Side-chain changes in a nanobody against ribosomal protein uL6

The surface this nanobody covers on large ribosomal subunit protein uL6, from Caldisericota, is built from strands and their neighbouring loops. One part is a lysine-rich stretch of strand and turn. The other, from later in the chain, mixes charged residues with glycine and isoleucine. Nothing here is measured in a laboratory: the structures are computed, and so is the verdict on each change.

Target sequence: MSRIGKMPIPIPQGVTVNILDGNVVEVKGPKGALKKEFHPEMKIEIVDNAIVVKRNSDKPFYKALHGTTRALLNNMVVGVTKGFSKRLIINEKTYKGEVKGRKVQFELGYSHPILMDIPEGLNVTIEGQVITVSGIDKEAVGAFAQKIRHLRKVDPYKVKGIIYEGEKIRRKAGKTVASGK

Starting nanobody: DVQLVESGGGLVQPGGSLRLSCAASGFTFSTYNMGWFRQAPGKEREFIGAIDGSGGSTYYADSEQGRFTISRDNSKNTLYLQMNSLRPEDTAVYYCAKGPGGNTLYFGVPGYTYWGQGTLVTVSS

Predicted complex (target, then binder):
């Protein structure tokens, strides 16, 4: 049994949690509301002003699902109260990005600039070489941040590209090394 | 092209009622969450309430509980705001706004990407 799945999720002031038919959970807070359907084998209850997730089986699939369900519920609570953001670094001085209304444009050393639509419900800001993606839905924030990162992944030889803030990058020596690589 | 057109504003006496409409086009209306906002002169745009795509869930700013009702008719691509017991402080330009699809509803301006032109409501003797 995963330790994360067993831990209750405290419900903060200003947050309302409703468990609806079909194992749908609605979480409402100051920033908005989120709904998500969860696997029917995961029993979700409100006990002592906290969300508790229970499973019927110790099989590995259900243990993993138990932990995932608890983590997703916690993200909903955090999202409607504090929100989420993901910061990326443009790791090259000659590359740049610019927010243009509901679009973001990147110049990343390709022959043409890249223009992306900012998904509804998300905000993007760029200050210098720092890109911030924010919103109340953690999955949506993460997915768009990943799309931006994949526009120019950092290669191990030049370390140019887009990285997550704090991401560690392993470097490789150039091909002039006699190792035959 | 996404278009949102509010209508139904006008002059009404205190204590009266008014129903605002928002005609939507250029997107699959029933799949998107929608919001109502207002902006009094010299003030920031204020959240009134939101409704999910199906119309099954509605949310209201604490200050508007009980007086305003948000509804939608997905067969007519129209969002509604029923306002009752109107007061002079309800005088504002009222906006409808298109939010994200799916199960995410925002209670503030940053969550809404497309806006109507607004309709003026004046509550005065």
């Amino acid at each position: 049994m995963s330790r994360i799945g067993k831990m209750p999720i405290p419900i903060p002031q200003g947050v309302t949690v409703n468990i609806l038919d079909g194992n749908v959970v609605e979480v409402k807070g100051p920033k908005g509301a989120l709904k998500k359907e969860f696997h029917p084998e995961m029993k979700i209850e409100i006990v002592d002003n906290a969300i508790v997730v229970k499973r019927n089986s110790d099989k590995p699939f259900y243990k993993a699902l138990h932990g995932t369900t608890r983590a997703l519920l916690n993200n909903m609570v955090v999202g409607v109260t504090k929100g989420f953001s993901k910061r990326l670094i443009i790791n090259e001085k000659t590359y740049k990005g610019e927010v243009k209304g509901r679009k973001v444009q990147f110049e990343l050393g390709y022959s043409h600039p890249i223009l992306m639509d900012i998904p509804e419900g998300l905000n993007v800001t760029i200050e210098g070489q720092v890109i911030t993606v924010s919103g109340i839905d953690k999955e949506a924030v993460g997915a768009f941040a990943q799309k931006i990162r994949h526009l120019r992944k950092v290669d191990p030889y030049k370390v140019k590209g887009i990285i997550y803030e704090g991401e560690k990058i392993r470097r490789k020596a150039g091909k002039t090394v006699a190792s035959g690589k | 092209d996404v278009q949102l057109v509010e209508s139904g504003g006008g002059l009404v006496q205190p204590g009266g009622s008014l129903r605002l409409s928002c005609a939507a086009s250029g997107f699959t209306f029933s799949t998107y969450n929608m919001g109502w906002f207002r902006q009094a002169p010299g003030k920031e745009r204020e959240f009134i309430g939101a409704i999910d795509g199906s119309g099954g869930s509605t949310y209201y700013a604490d200050s508007e509980q009980g007086r305003f009702t948000i509804s939608r008719d997905n067969s007519k691509n129209t969002l509604y705001l029923q306002m009752n017991s109107l007061r002079p402080e309800d005088t504002a330009v009222y906006y409808c706004a298109k939010g994200p699809g799916g199960n995410t509803l925002y209670f503030g301006v940053p969550g809404y990407t497309y806006w109507g032109q607004g309709t003026l409501v004046t509550v005065s003797s």

Residues are numbered sequentially along each chain, without an antibody scheme. At the start, the binder's CDR2 meets target E26 and K35, while CDR3 forms backbone hydrogen bonds with target K31, A33 and K35 and reaches across to E120, G121 and I136. Each design is made from the best so far, the incumbent, and compared with it.

Design 1, S57F, is probably a worse binder, by prediction. In CDR2, S57 hydrogen bonds to target K35. Phenylalanine adds bulk and removes the hydroxyl, which may be why the variant cannot be placed reliably on the target.

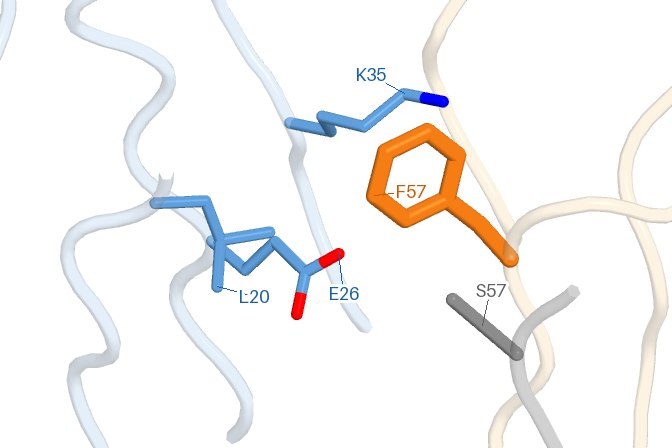
S57F near target L20, E26 and K35, with the old side chain gray, the new one orange and target residues blue. Dashes in these pictures mark polar contacts in a single prediction; only those that persist from model to model count as bonds in the text.

With G99T in place, design 2 is predicted to underperform the incumbent. G99 in CDR3 only grazes target E120, and the variant has no dependable pose, so contacts do not explain the decline. The loop may need glycine's small size or backbone freedom.

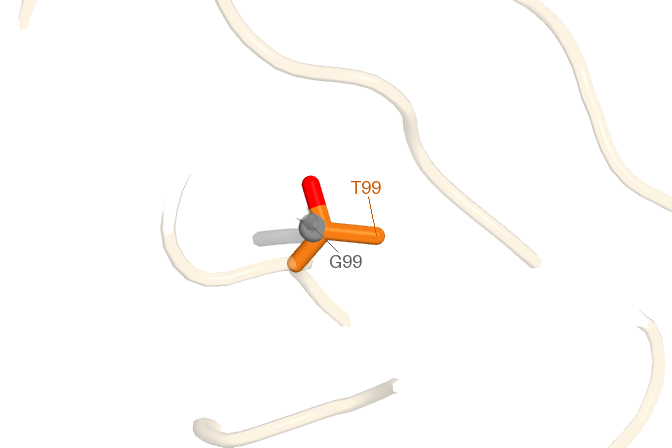
G99T, with no target residue near enough to draw.

Design 3 combines N103G, T104I and T113D in CDR3, and its predicted affinity improves on the incumbent's. G103 gives up packing on target K35 but keeps the backbone hydrogen bond, which requires no side chain. The larger, nonpolar I104 retains contact with target L34 and I136 and adds D137. D113 still lies against target R102 and E120, and gains a salt bridge to R102 and a hydrogen bond to the G121 backbone, although it brings like charge near E120. No single change can take the credit, and all three carry forward.

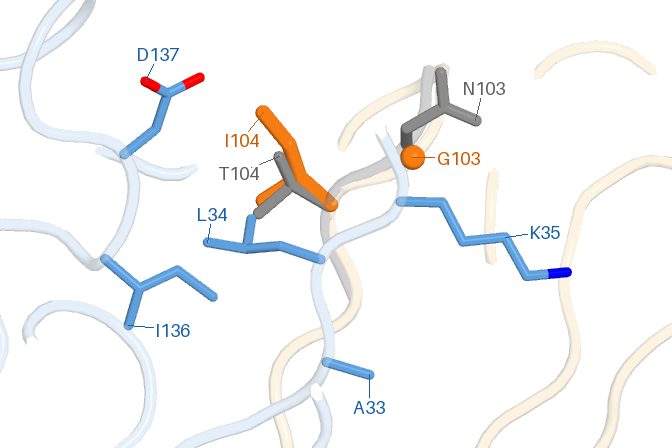
T104I and N103G beside target L34, K35, I136 and D137.

Design 4, the L105H, F107I and P110N variant, is expected to bind far less tightly than the incumbent. In CDR3, L105 pairs its backbone with target A33, F107 covers the target turn between K28 and A33, and P110 brushes target N123. No clear pose emerges. Losing the aromatic ring or the proline's rigidity could each contribute.

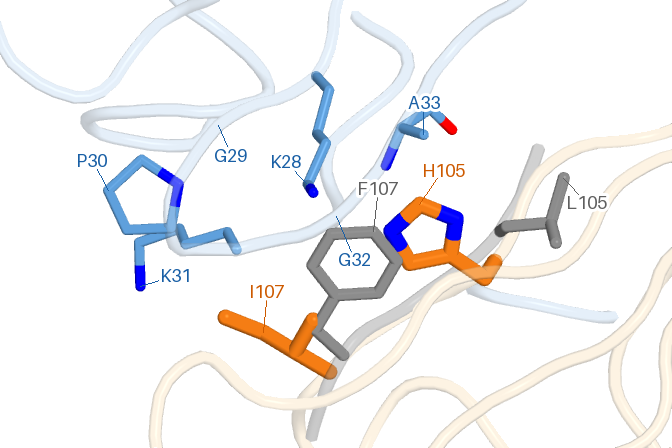
F107I and L105H, overlaid on the earlier pose, beside target K28 through A33.

For design 5, D52S, the computed change in binding is a large decrease. In this incumbent, D52 of CDR2 only just reaches target K35, so direct contact hardly explains why the variant fails to settle. Negative charge near that lysine may help even at a distance.

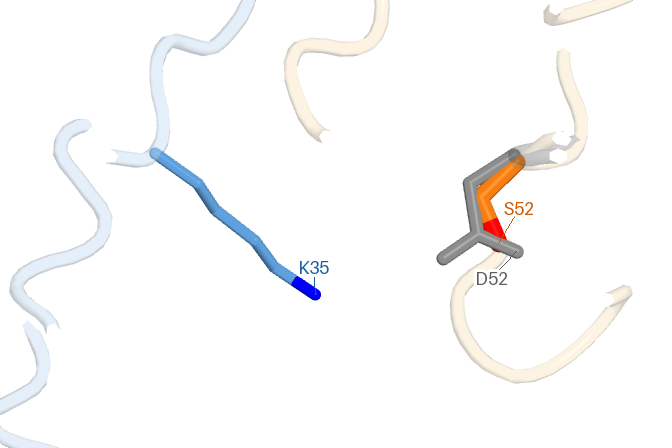
D52S, overlaid on the earlier pose, near target K35.

Design 6, P110L, is predicted to be a far worse binder. The binder's proline scarcely meets target N123, yet with leucine there is no reliable pose. Proline restricts the backbone, so its likely role is to shape CDR3.

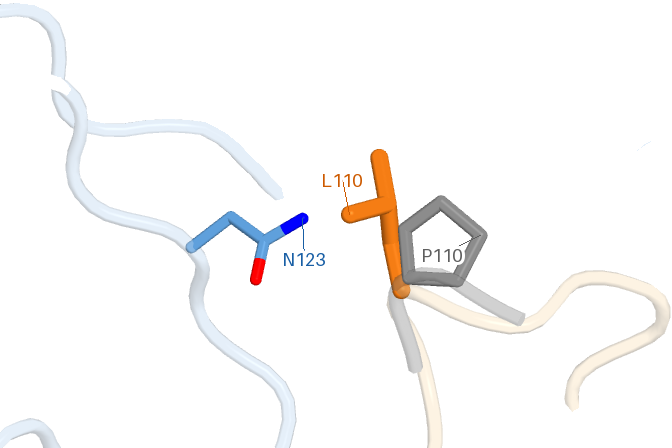
P110L, overlaid on the earlier pose, near target N123.

With Y106I in place, design 7 appears in the model to underperform the incumbent. Y106 in CDR3 rests against target G121 and I136 and hydrogen bonds to their backbones. Isoleucine keeps the packing but loses those bonds, and binder D113 also loses its bond to G121. Nonpolar contact alone seems a poor substitute here.

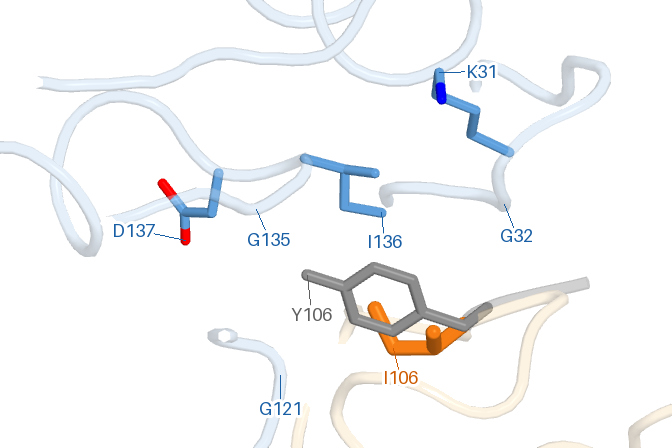
Y106I among target G121, G135, I136 and D137.

Design 8 makes Y59H, P110N and G111S, and predicted affinity declines steeply. Y59 in CDR2 hydrogen bonds to target E26 and lies against E26 and A33, while binder P110 and G111 skim target N123 and G121, respectively. The shorter histidine may miss E26, or CDR3 may change shape. The variant's placement is too uncertain to say.

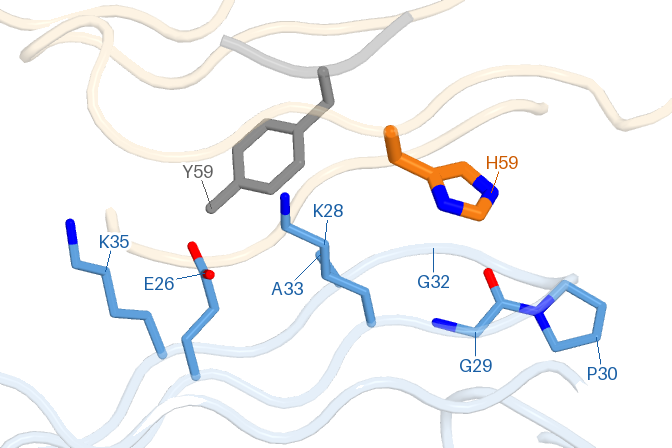
Y59H near target E26, K28, A33 and K35.

Design 9, carrying L105F, F107T and G111A, is modelled as binding far less tightly, with no settled pose. Threonine is unlikely to cover the target turn as binder F107 does. However, a ring at 105, beside target A33, or a methyl group at 111, near target G121, could also disturb the fit.

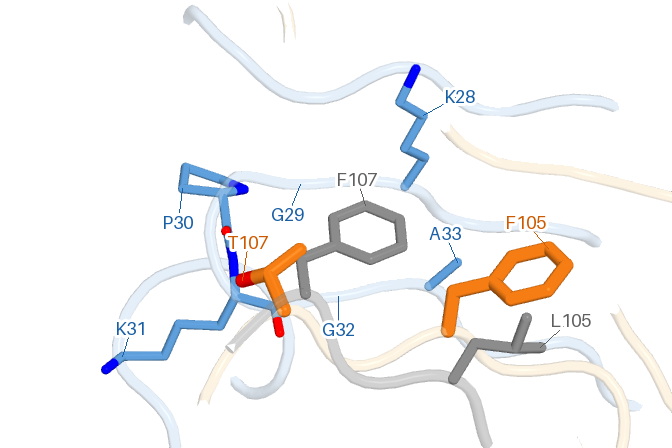
F107T and L105F, overlaid on the earlier pose, beside target K28 through A33.

For design 10, with D52S, P100S and D113N, computed binding falls sharply. The changes remove the charge that pairs with target R102 and the CDR3 proline that sits against target E120 and G121. New contacts cannot be assigned. Because D52S alone already does badly, this says little about the other two.

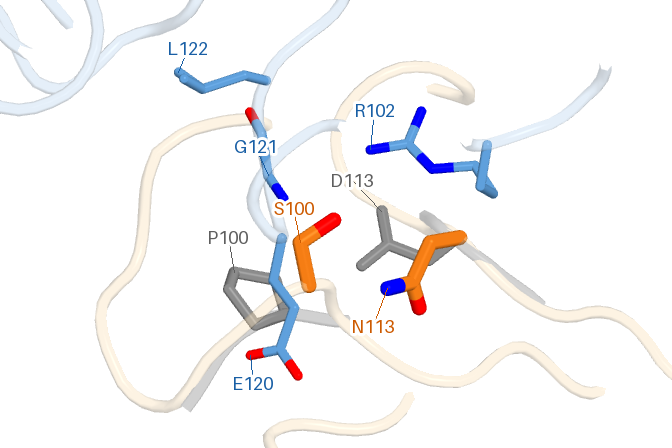
P100S and D113N, overlaid on the earlier pose, near target R102, E120 and G121.

Design 11, with Y59V, P100L and G111N, is probably a far worse binder, according to the model. Valine cannot reproduce the tyrosine's hydrogen bond to target E26, and CDR3 loses both a proline and a glycine near target G121. Any of these might account for the lack of a convincing pose.

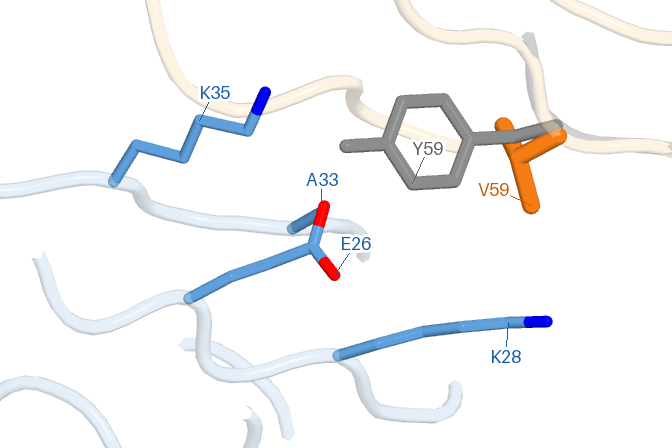
Y59V, overlaid on the earlier pose, near target E26, K28, A33 and K35.

With G55D in place, design 12 is predicted to outbind the incumbent. G55 in CDR2 has no lasting target contact, whereas aspartate forms a salt bridge with target K35. Binder D52 now bridges to the same lysine, which appears to accommodate both acids. G55D carries forward.

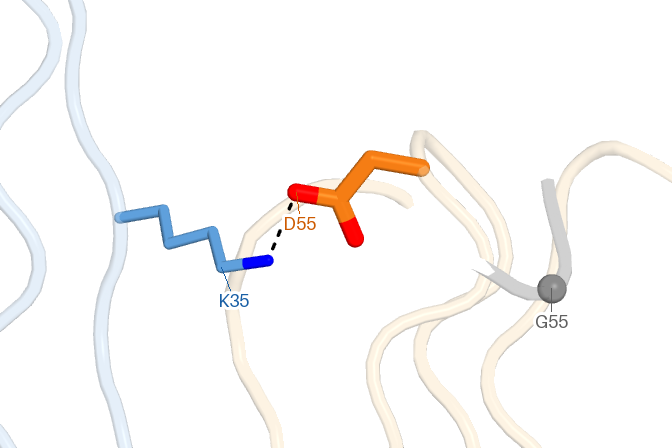
G55D beside target K35, with the old binder overlaid on the new pose.

Design 13 applies D52S to this new incumbent, and predicted affinity declines. Serine loses the salt bridge to target K35 and finds no steady replacement, while binder D113 loses its packing on target E120 and its bond to G121. The penalty is milder than in design 5, perhaps because D55 still supplies negative charge.

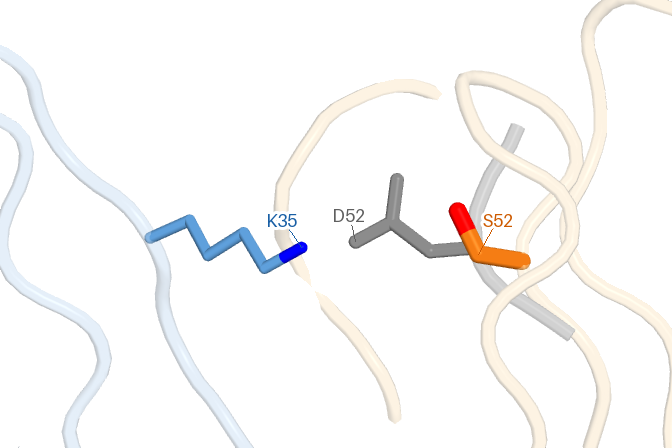
D52S near target K35.

Design 14, the K98N, G101K and F107M variant, is expected to bind far less tightly. In CDR3, K98 forms a salt bridge with target E120, which G101 lightly touches. Asparagine removes the bridging charge, lysine adds bulk at 101, and flexible methionine replaces the flat ring on the target turn. The resulting pose is uncertain, and the effects cannot be separated.

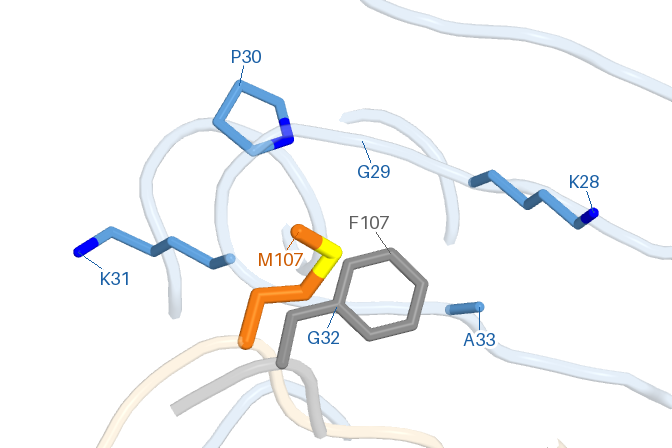
F107M beside target K28 through A33.

For design 15, P100G, the computed change in binding is a large decrease, and no reliable pose remains. Glycine removes the ring that contacts target E120 and G121 and also loosens the backbone. Both losses plausibly matter.

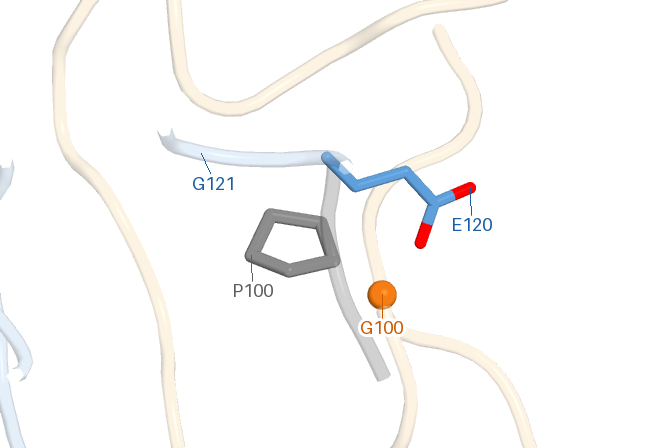
P100G near target E120 and G121.

Design 16, with P100S, I104T and G111S, is predicted to be a far worse binder and has no clear placement. It trims the side chain lying against target L34, I136 and D137 and puts two serines near target G121. The starting binder docks with threonine at 104, so suspicion falls more on the serines.

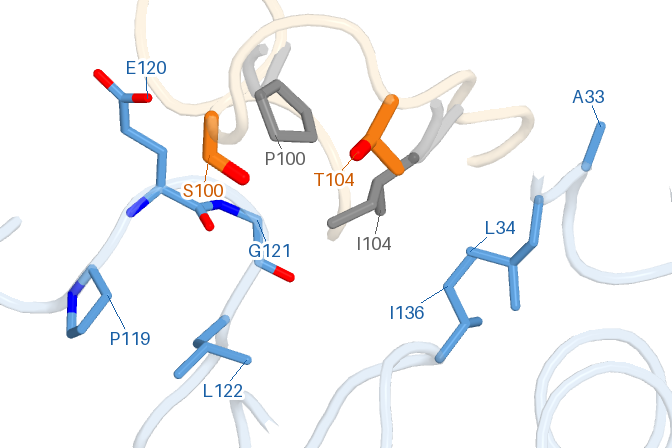
I104T and P100S, overlaid on the earlier pose, near target L34, E120, G121 and I136.

Design 17 makes L105I, and predicted affinity improves greatly. Isoleucine keeps leucine's backbone hydrogen bond with target A33 and now packs against that residue too. Elsewhere, binder Y59 gains a hydrogen bond to target K35, and binder F107 gains contact with target G29. Isoleucine branches next to the backbone and favors extended conformations, so it may seat CDR3 better along the target strand. L105I carries forward.

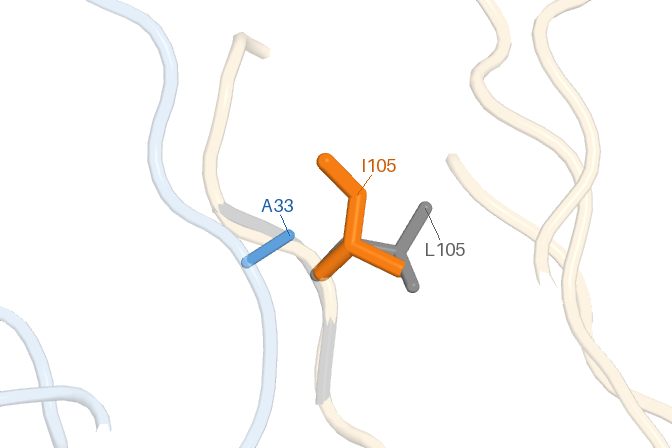
L105I beside target A33.

Design 18, the P100S variant, is expected to bind far less tightly than the incumbent. Serine still touches target E120 but no longer G121, and binder D113 loses its hydrogen bond to the G121 backbone. Together with P100G, this suggests that proline both fills space and positions its neighbours.

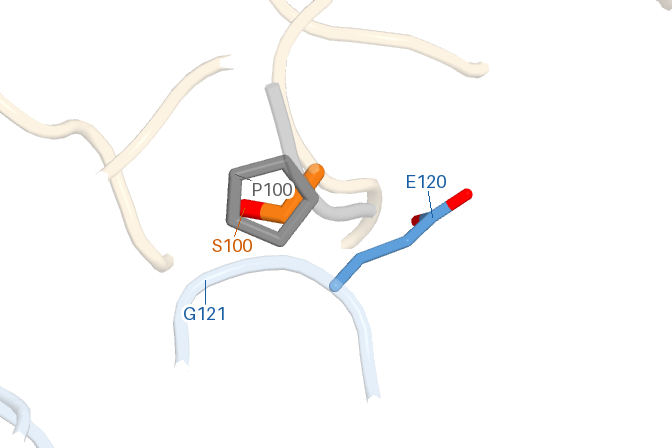
P100S near target E120 and G121.

The best of the series is design 17, which carries G55D, N103G, T104I, L105I and T113D. Its interface is modelled with confidence, and it is predicted to bind far better than the start.

Final nanobody: DVQLVESGGGLVQPGGSLRLSCAASGFTFSTYNMGWFRQAPGKEREFIGAIDGSDGSTYYADSEQGRFTISRDNSKNTLYLQMNSLRPEDTAVYYCAKGPGGGIIYFGVPGYDYWGQGTLVTVSS

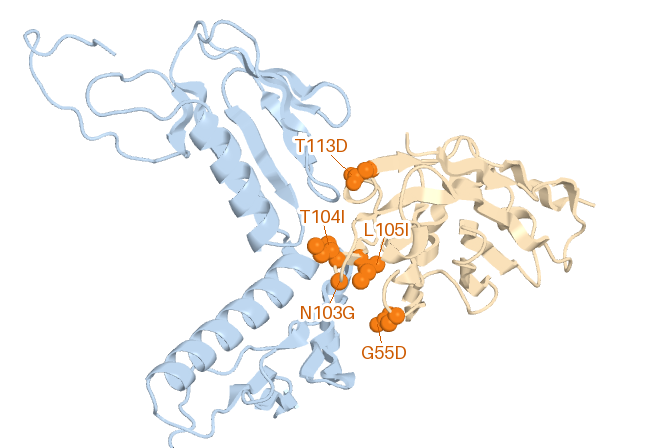
The final complex, with the target pale blue, the binder pale orange and side chains that differ from the start as orange spheres.

Against this target, the predictions favor a CDR3 whose backbone pairs with target K35, A33 and K31 through binder positions 103, 105 and 107. Isoleucine is preferred to leucine at 105, and tyrosine at 106 supplies both packing and hydrogen bonds. Binder G103, I104 and D113, the last opposite target R102, are favored as a group. F107 on the target turn, K98 opposite target E120 and Y59 opposite target E26 look worth keeping, though each is changed only alongside others.

In CDR2, the predictions favor surrounding target K35 with aspartates at binder positions 52 and 55 and a small hydrogen-bonding residue at 57. They disfavor removing the charge at 52, putting a bulky ring at 57, or replacing G99, P100 or P110, which probably shape CDR3 even where they make little contact.